The antibody Fv covered a face of a DUF2917 family protein from Betaproteobacteria, made up of several strands and their adjoining loops, with hydrophobic side chains lying beside polar and acidic ones. All structures were computed, and every effect on binding was estimated from them rather than measured.

Target sequence: MDLRTESAVLELQPGQVIALDDAQGTSVRARCGALWLTEEGQTQDFVLGAGERRVIASRGRTLIQAMQTSWVSIRPTQFA

Starting design: VH: QVQLVQSGAEVKKPGSSVKVSCKASGYTFIKSFYNWVRQAPGQGLEWMGRVYLEADYIDYAEKFKKRVTITADKSTSTAYMELSSLRSEDTAVYYCARTERPGIPLEYWGQGTLVTVSS VL: EIVLTQSPDFQSVTPKEKVTITCSANSAVRRIYWYQQKPDQSPKLWVHGTNKLASGVPSRFSGSGSGTDFTLTINSLEAEDAATYYCHHNNVFSSTFGGGTKVEIK

In silico complex, binder last:
């Protein structure tokens, strides 16, 4: 997937998970629904409601889990 | 300051239902998790379920799934937990708990509500 | 389903001595939360994210661990530390407590 020219939009049903490895700097946005984010190396989890985003801060594994039917955008914050 | 004030103690007969309320003050109600946790006399903490109102997210512990209903009234900033088909082993203190920060569970706790199921 | 097993169930400890409480999960978890509860009181969040002390928690407490094995340590027990401590796993669609560890002053 070429993140420079398009955003990936994924539909997740409740409980479905996206796992990202070594994704520091990747932007995750909840287009709708609600997402539970866990980053290896962080001491807390994060909830993204509709329209909210988070830039992944850790190099380890990140889990993005749907709390309800959700549409997720995943893209790098900036081209390196 | 976050304050969670629960309804008063109740005495119930086996087979009946109880509905415990938890009124939140001082903060935005819908962007928080409200958890219900119970504790039988001399026993440990037992998680029952939670709600996140902004997303209409409700999650019940499997043990209670068929008997517990968690609801809320946004206009009064009050969460509710109803437990049906009460048995003597349901005698416990019932707590509501809320997180002050997203992703950090059970940061603020109500004072607890004693429910006694007398045979 | 995640099951948390705390050990020991009960400790009676001389003041100023070290207390070690363990929490073992039946499969790997990302992090553990700890709560302190004194008699007739609501629990209080004590440690979050496995090793971060909640506001107001004395520095003699520390949390550690990863995978399936986690520890809460009191380096030098004070009288006010006598309480029951619970570990807690929390994730989307999964939340559970350990059985608790009661700590008393000998």
């Amino acid at each position: 997937m070429d993140l420079r020219t398009e955003s990936a939009v994924l539909e997740l049903q409740p409980g479905q998970v996206i796992a990202l490895d070594d994704a520091q700097g990747t932007s995750v946005r909840a287009r709708c629904g609600a997402l539970w984010l866990t980053e290896e190396g962080q001491t807390q989890d994060f909830v993204l409601g509709a329209g909210e985003r988070r830039v992944i801060a850790s190099r380890g594994r990140t889990l993005i889990q749907a709390m309800q039917t959700s549409w997720v955008s995943i893209r790098p914050t900036q081209f390196a | 300051q976050v304050q969670l004030v629960q309804s008063g103690a109740e005495v119930k007969k086996p087979g009946s239902s109880v509905k415990v309320s938890c009124k939140a003050s001082g903060y935005t109600f819908i962007k928080s998790f409200y958890n219900w946790v119970r504790q039988a006399p001399g026993q440990g903490l037992e998680w029952m379920g939670r709600v996140y109102l902004e997303a209409d997210y409700i999650d019940y512990a499997e043990k209670f799934k068929k008997r517990v209903t968690i609801t809320a009234d946004k206009s009064t900033s009050t969460a509710y937990m109803e437990l049906s088909s009460l048995r003597s082993e349901d005698t416990a203190v019932y707590y509501c708990a809320r997180t002050e920060r997203p992703g950090i569970p059970l940061e603020y706790w109500g004072q607890g509500t004693l429910v006694t199921v007398s045979s | 389903e995640i099951v948390l097993t705390q050990s020991p169930d009960f400790q009676s400890v001389t003041p100023k001595e070290k207390v070690t409480i363990t929490c073992s999960a039946n499969s790997a978890v990302r992090r553990i939360y700890w709560y302190q509860q004194k008699p007739d009181q609501s629990p209080k969040l004590w440690v979050h994210g496995t090793n971060k002390l909640a506001s107001g928690v004395p520095s003699r407490f520390s949390g550690s661990g990863s995978g399936t094995d986690f520890t809460l340590t009191i380096n030098s027990l004070e009288a006010e530390d006598a309480a029951t401590y619970y570990c807690h796993h929390n994730n989307v669609f999964s939340s559970t407590f350990g059985g608790g560890t009661k700590v008393e002053i000998k």

Numbering is sequential along each chain, not a standard antibody scheme. Binder residues are marked heavy or light, and unmarked residues belong to the target. Each trial was compared with the template, the best design up to that point.

## Trial 1

Light Arg31Trp, in CDR-L1, reduced predicted binding. The arginine had formed a salt bridge with Asp45, hydrogen-bonded to the Gln42 backbone and rested against Thr43 and Gln44. Tryptophan kept only a packing contact with Gln42, suggesting that this acidic loop was better served by a flexible, positive hydrogen-bond donor.

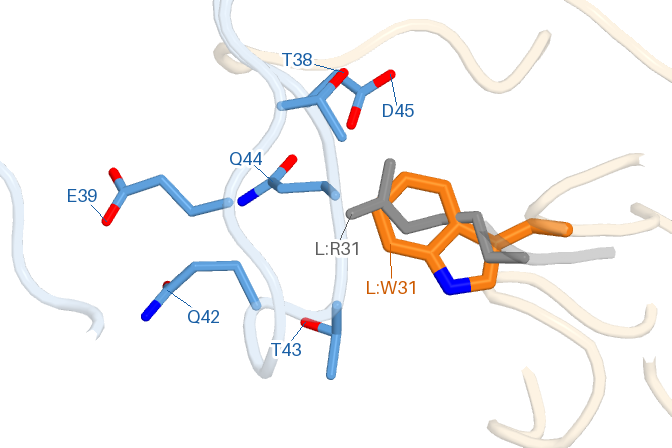
Light Arg31Trp beside Gln42, Thr43, Gln44 and Asp45, with the old side chain gray, the new one orange and target residues blue. The close-ups each come from a single predicted structure, whose polar contacts are dashed; only those that persist from model to model count as bonds in the text.

## Trial 2

Light Arg30Ile improved predicted binding and was carried forward. Isoleucine retained the arginine's packing against Thr38 and Leu63 and added Glu40. Light Arg31 also gained a hydrogen bond to the Glu39 backbone, and light Asn91 one to Gln65. A compact hydrophobic side chain probably suited this patch and let its neighbors settle.

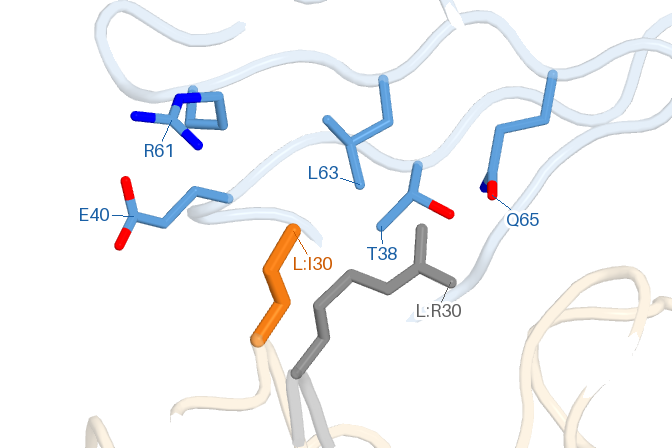
Light Arg30Ile with Thr38, Glu40 and Leu63.

## Trial 3

With heavy Arg50Tyr, in CDR-H2, the modelled interaction became much weaker. Arginine had lain against Trp36, which tyrosine only grazed. Heavy Pro102 gained a backbone hydrogen bond with Asp45, but heavy Phe33 lost Met67, light Phe93 lost Pro14, and light Asn91 lost its bond to Gln65. The ring may have disturbed the fit well beyond its own site.

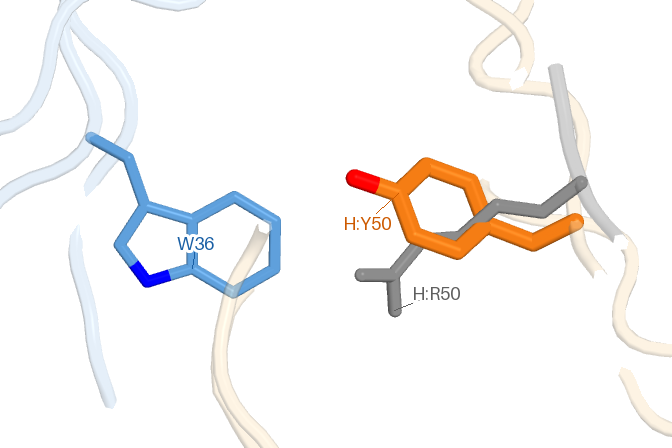
Heavy Arg50Tyr next to Trp36.

## Trial 4

Heavy Arg101Lys + heavy Pro102Asn + light Asn91Arg came out far ahead in the prediction and became the template. In CDR-H3, heavy Arg101 had made no steady contact, whereas lysine packed against Val47 and formed a salt bridge with Glu52. Asparagine kept the proline's contact with Phe46 and hydrogen-bonded to the Val47 backbone, something proline has no donor to do.

Light Arg91, in CDR-L3, preserved the bond to Gln65. Light Tyr33 gained a bond to the Thr43 backbone, and light Asn90 reached Trp36. The new CDR-H3 polar contacts were a plausible cause, although no swap was tested alone.

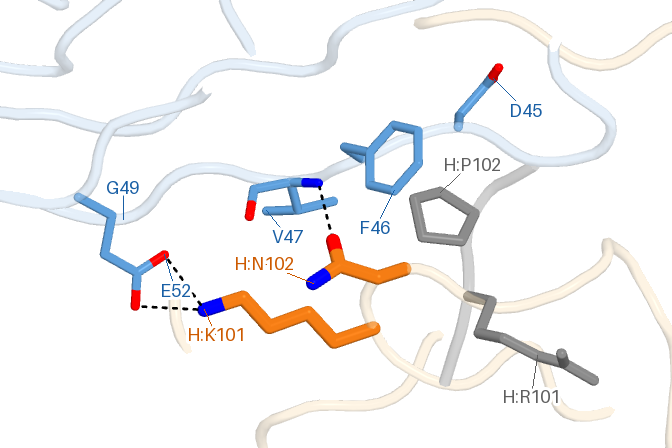
Heavy Arg101Lys and heavy Pro102Asn with Phe46, Val47 and Glu52, the old binder laid onto the new pose.

## Trial 5

The predicted effect of heavy Arg50Trp + heavy Asn102Gln + light Arg31His + light Lys52Ser was strongly negative. Heavy Trp50 still touched Trp36, but heavy Gln102 lost the Val47 backbone bond. Light His31 kept the bonds to Glu39 and Gln42 without the Asp45 salt bridge, and light Ser52 scarcely reached Thr43. New CDR-H3 backbone bonds to Asp45 and Val47 apparently did not compensate.

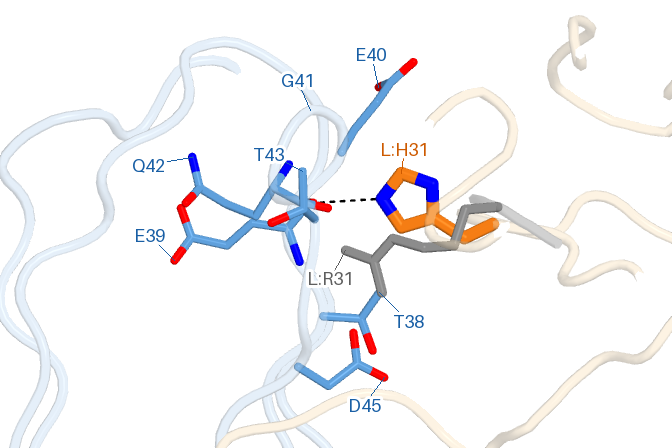
Light Arg31His with Glu39, Glu40, Gln42 and Asp45.

## Trial 6

Heavy Tyr52Asp underperformed badly in silico. The CDR-H2 tyrosine had packed against Val47 and Met67, while aspartate held no steady contact. Heavy Lys101 also lost its salt bridge, and heavy Asn102 its Val47 bond. The ring therefore seemed both to cover a hydrophobic patch and to help keep CDR-H3 in register.

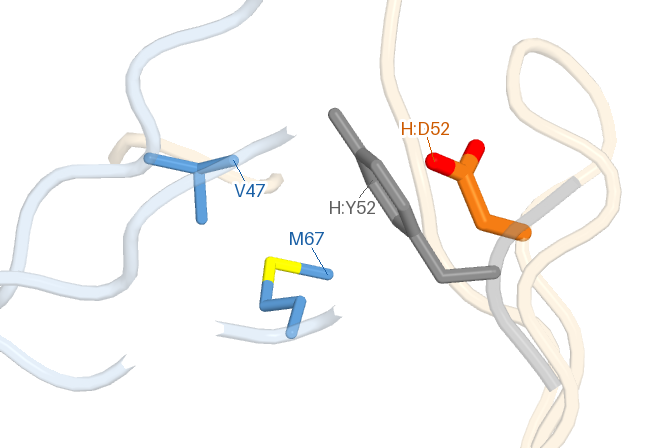
Heavy Tyr52Asp with Val47 and Met67.

## Trial 7

Heavy Tyr52Gln + light Ile30Phe + light Val92Leu came out behind in the prediction. Heavy Gln52 left Val47 and only brushed Met67. Light Phe30 added Glu39 and Arg61, while light Leu92 kept the valine's packing but lost the backbone bond to Gln65. Wider contact at light 30 may not have offset these losses.

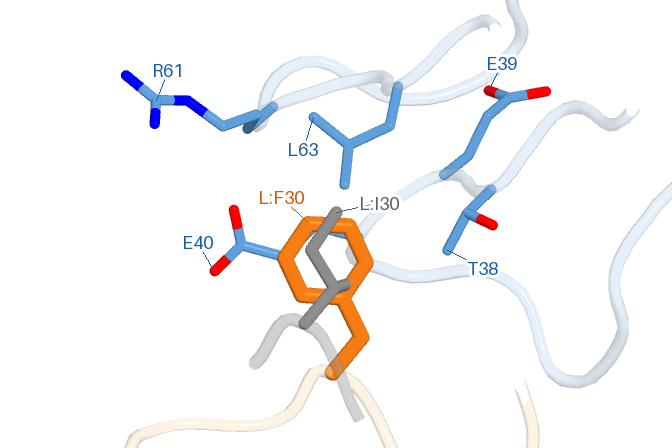
Light Ile30Phe with Thr38, Glu39, Glu40, Arg61 and Leu63.

## Trial 8

Heavy Ser32Ala + heavy Tyr57Trp + light Arg31Lys + light Tyr33Arg strengthened the modelled interaction, and all were adopted. Heavy Trp57 gave up the tyrosine's Trp36 contact but stayed against Met67 and hydrogen-bonded to its backbone. Light Lys31 kept the Asp45 salt bridge and the bonds to Glu39 and Gln42, adding others to Thr38 and the Gln44 backbone. Its compact ammonium group probably fitted well among the loop's oxygens.

Heavy Lys101 and heavy Gly103 gained backbone bonds with Val47 and Asp45, respectively, while heavy Arg50 left Trp36. Neither heavy Ala32 nor light Arg33 made steady contact, and the tyrosine's bond to Thr43 was gone. Individual contributions could not be separated.

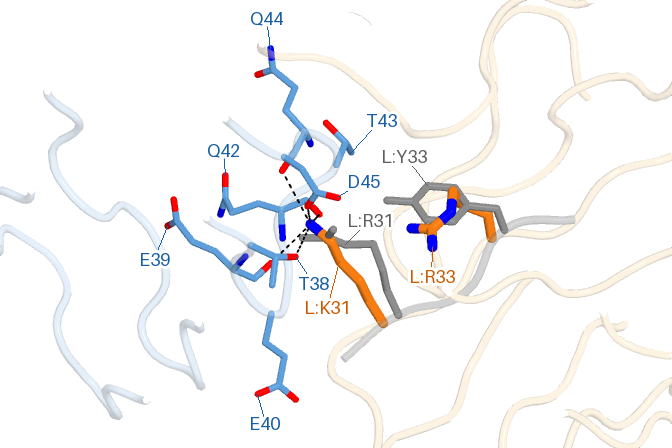
Light Arg31Lys and light Tyr33Arg along the target segment from Thr38 to Asp45.

## Trial 9

Heavy Tyr52Thr + light Ile30Phe + light Gly49Ser + light Lys52Glu sharply reduced predicted binding. Light Phe30 added Glu39, and light Ser49, in CDR-L2, bonded to the Gln42 backbone. However, heavy Thr52 lost most of the tyrosine's packing, light Glu52 drew away from Thr43, and backbone bonds to Gln44 and Val47 disappeared. Removing the heavy-chain ring and placing a negative charge near an acidic loop were both plausible costs.

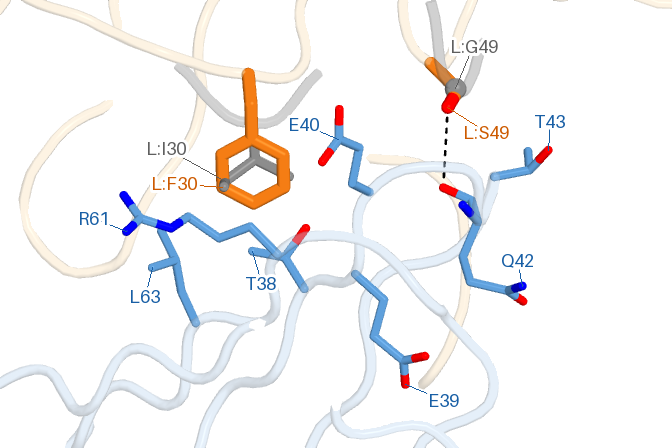
Light Ile30Phe and light Gly49Ser with Glu39, Gln42, Thr43 and Leu63.

## Trial 10

Heavy Lys101Tyr + light Gly49Leu + light Asn90Ile underperformed in silico. Heavy Tyr101 kept the backbone bond with Val47 but lost the packing there and the Glu52 salt bridge, and heavy Asn102 lost its hydrogen bonds. Light Leu49 packed along Gly41 to Thr43, while light Ile90 remained as peripheral as the asparagine. New salt bridges from heavy Lys31 to Glu52 and light Arg33 to Asp45 seemingly could not replace the CDR-H3 contacts.

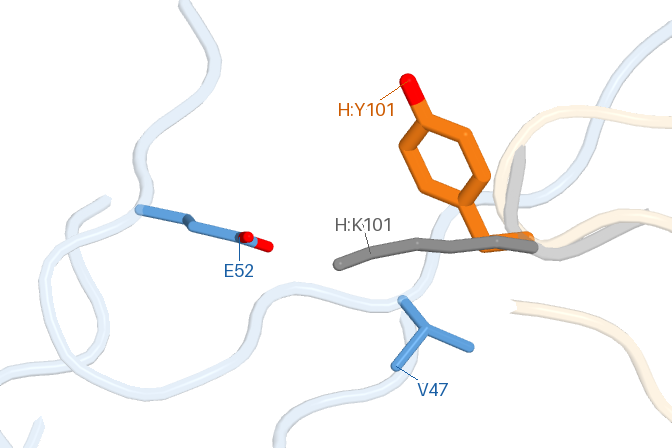
Heavy Lys101Tyr with Val47 and Glu52.

## Trial 11

Heavy Trp57Tyr + heavy Gly103Asp + light Val92Ala + light Phe93Asn fell far behind in the prediction. Heavy Tyr57 lost the Met67 backbone bond. Heavy Asp103 touched Gln44 but lost the glycine's backbone bond with Asp45, whose charge may have repelled it. Light Ala92 no longer reached Met67, and light Asn93 gave up the phenylalanine's packing over Pro14 and Gly15.

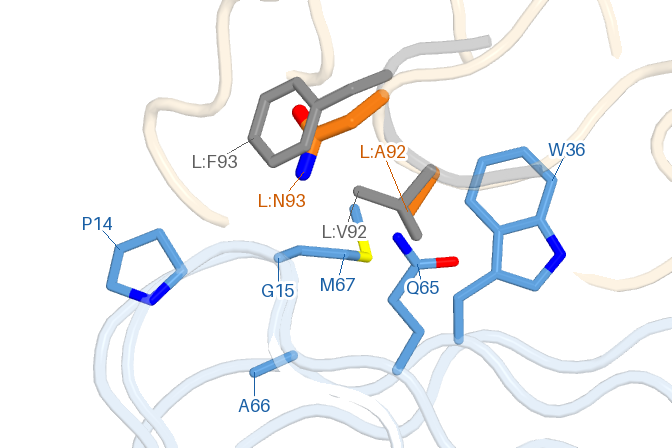
Light Val92Ala and light Phe93Asn with Pro14, Gly15, Trp36, Gln65 and Met67.

## Trial 12

Heavy Asn102His + heavy Pro105Leu + light Arg91Trp greatly weakened the modelled interaction. Light Trp91 extended the arginine's Trp36 contact to Leu37, Thr38, Leu63 and Gln65. Yet heavy His102 kept only Phe46, heavy Leu105 left Asp45, and CDR-H3 lost its backbone bonds to Gln44, Asp45 and Val47. That pairing probably mattered more than the added aromatic packing.

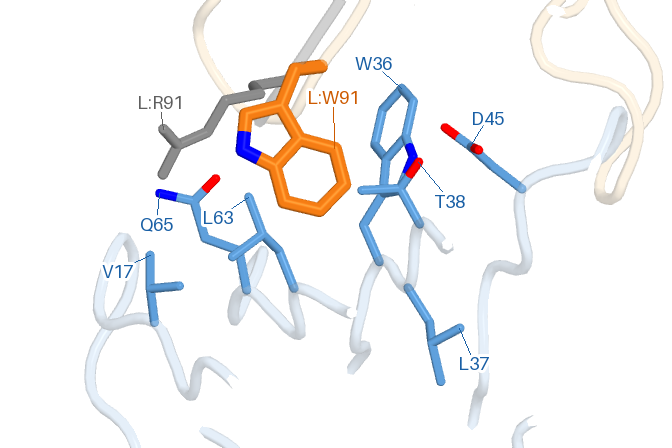
Light Arg91Trp with Trp36, Leu37, Thr38, Leu63 and Gln65.

## Trial 13

For heavy Tyr52Pro + heavy Asn102Tyr + heavy Gly103Tyr + light Arg91Glu, the predicted effect was heavily negative. Heavy Pro52 lost the Val47 and Met67 contacts, and light Glu91 merely skimmed Trp36. The new CDR-H3 tyrosines both touched Val47, with heavy Tyr103 also reaching Trp36 and Asp45, but the loop's hydrogen bonds were lost. The rings may have been too bulky for close backbone pairing.

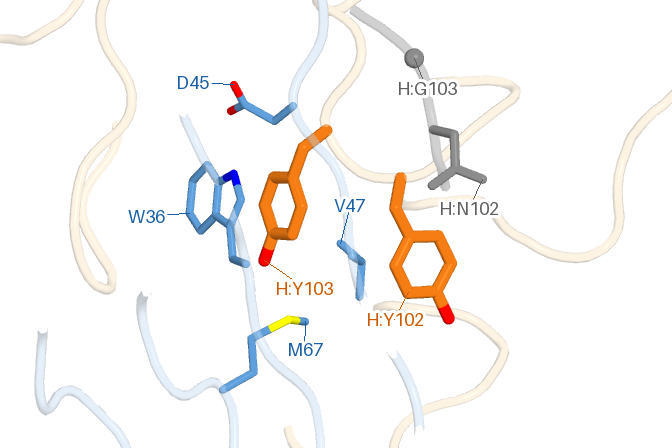
Heavy Asn102Tyr and heavy Gly103Tyr with Trp36, Asp45 and Val47, the old binder laid onto the new pose.

## Trial 14

Predicted binding dropped steeply with heavy Phe33Glu + light Arg91Phe + light Phe93Ser. In CDR-H1, heavy Glu33 abandoned Val47 and Met67, while light Ser93 left Pro14 and Gly15. Light Phe91 spread from Trp36 to Val17, Thr38, Leu63 and Gln65, but this apparently did not make up for the lost rings and for lost CDR-H3 backbone bonds.

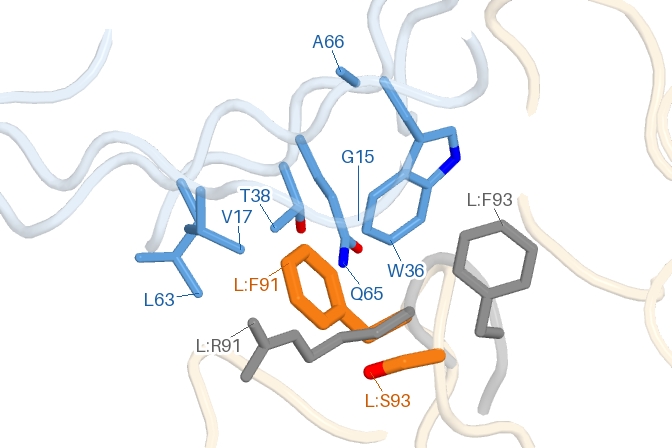
Light Arg91Phe and light Phe93Ser with Gly15, Val17, Trp36, Leu63 and Gln65.

## Trial 15

Heavy Tyr52Glu + heavy Lys101Ser + light Arg91Ile underperformed by a wide margin in silico. Heavy Glu52 touched Met67 but not Val47. Heavy Ser101 stayed against Val47 without the backbone bond or the salt bridge to the target's Glu52, and light Ile91 traded Trp36 for Gln65. Adding a negative charge and removing a positive one likely suited this acidic surface poorly.

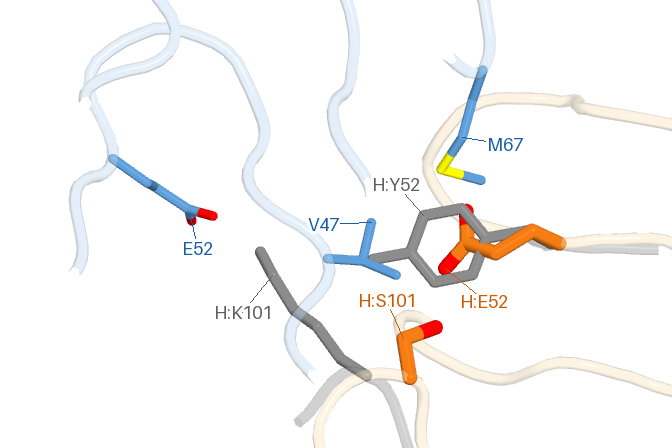
Heavy Tyr52Glu and heavy Lys101Ser with the target's Val47, Glu52 and Met67.

## The resulting design

The best design was the template from trial 8, which also carried the swaps from trials 2 and 4. It came out far ahead of the start in predicted binding, with a confidently modelled interface.

Final design: VH: QVQLVQSGAEVKKPGSSVKVSCKASGYTFIKAFYNWVRQAPGQGLEWMGRVYLEADWIDYAEKFKKRVTITADKSTSTAYMELSSLRSEDTAVYYCARTEKNGIPLEYWGQGTLVTVSS VL: EIVLTQSPDFQSVTPKEKVTITCSANSAVIKIRWYQQKPDQSPKLWVHGTNKLASGVPSRFSGSGSGTDFTLTINSLEAEDAATYYCHHNRVFSSTFGGGTKVEIK

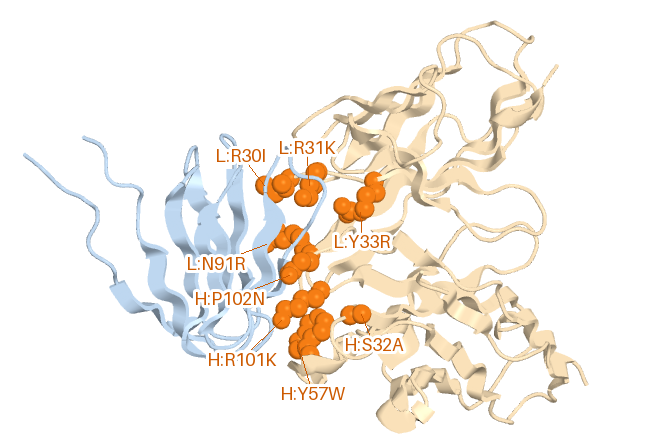
The whole final complex, with the target pale blue, the binder pale orange and side chains that differ from the start as orange spheres.

The predictions favored aromatic cover for Val47 and Met67 from heavy Phe33 and heavy Tyr52, with heavy Trp57 also engaging Met67. They favored a CDR-H3 that hydrogen-bonded along the backbone from Gln44 to Val47, using lysine at heavy 101 to reach Glu52, asparagine at heavy 102 and glycine at heavy 103. In the light chain, they favored lysine at 31 for the loop around Asp45, isoleucine at 30 against Thr38 and Leu63, arginine at 91 and valine at 92 on Trp36, and phenylalanine at 93 over Pro14 and Gly15.

Single swaps argued against tryptophan at light 31, tyrosine at heavy 50 and aspartate at heavy 52. Less directly, the combined swaps disfavored new acidic residues, bulky side chains at heavy 101 to 103, and extra packing bought at the cost of backbone hydrogen bonds.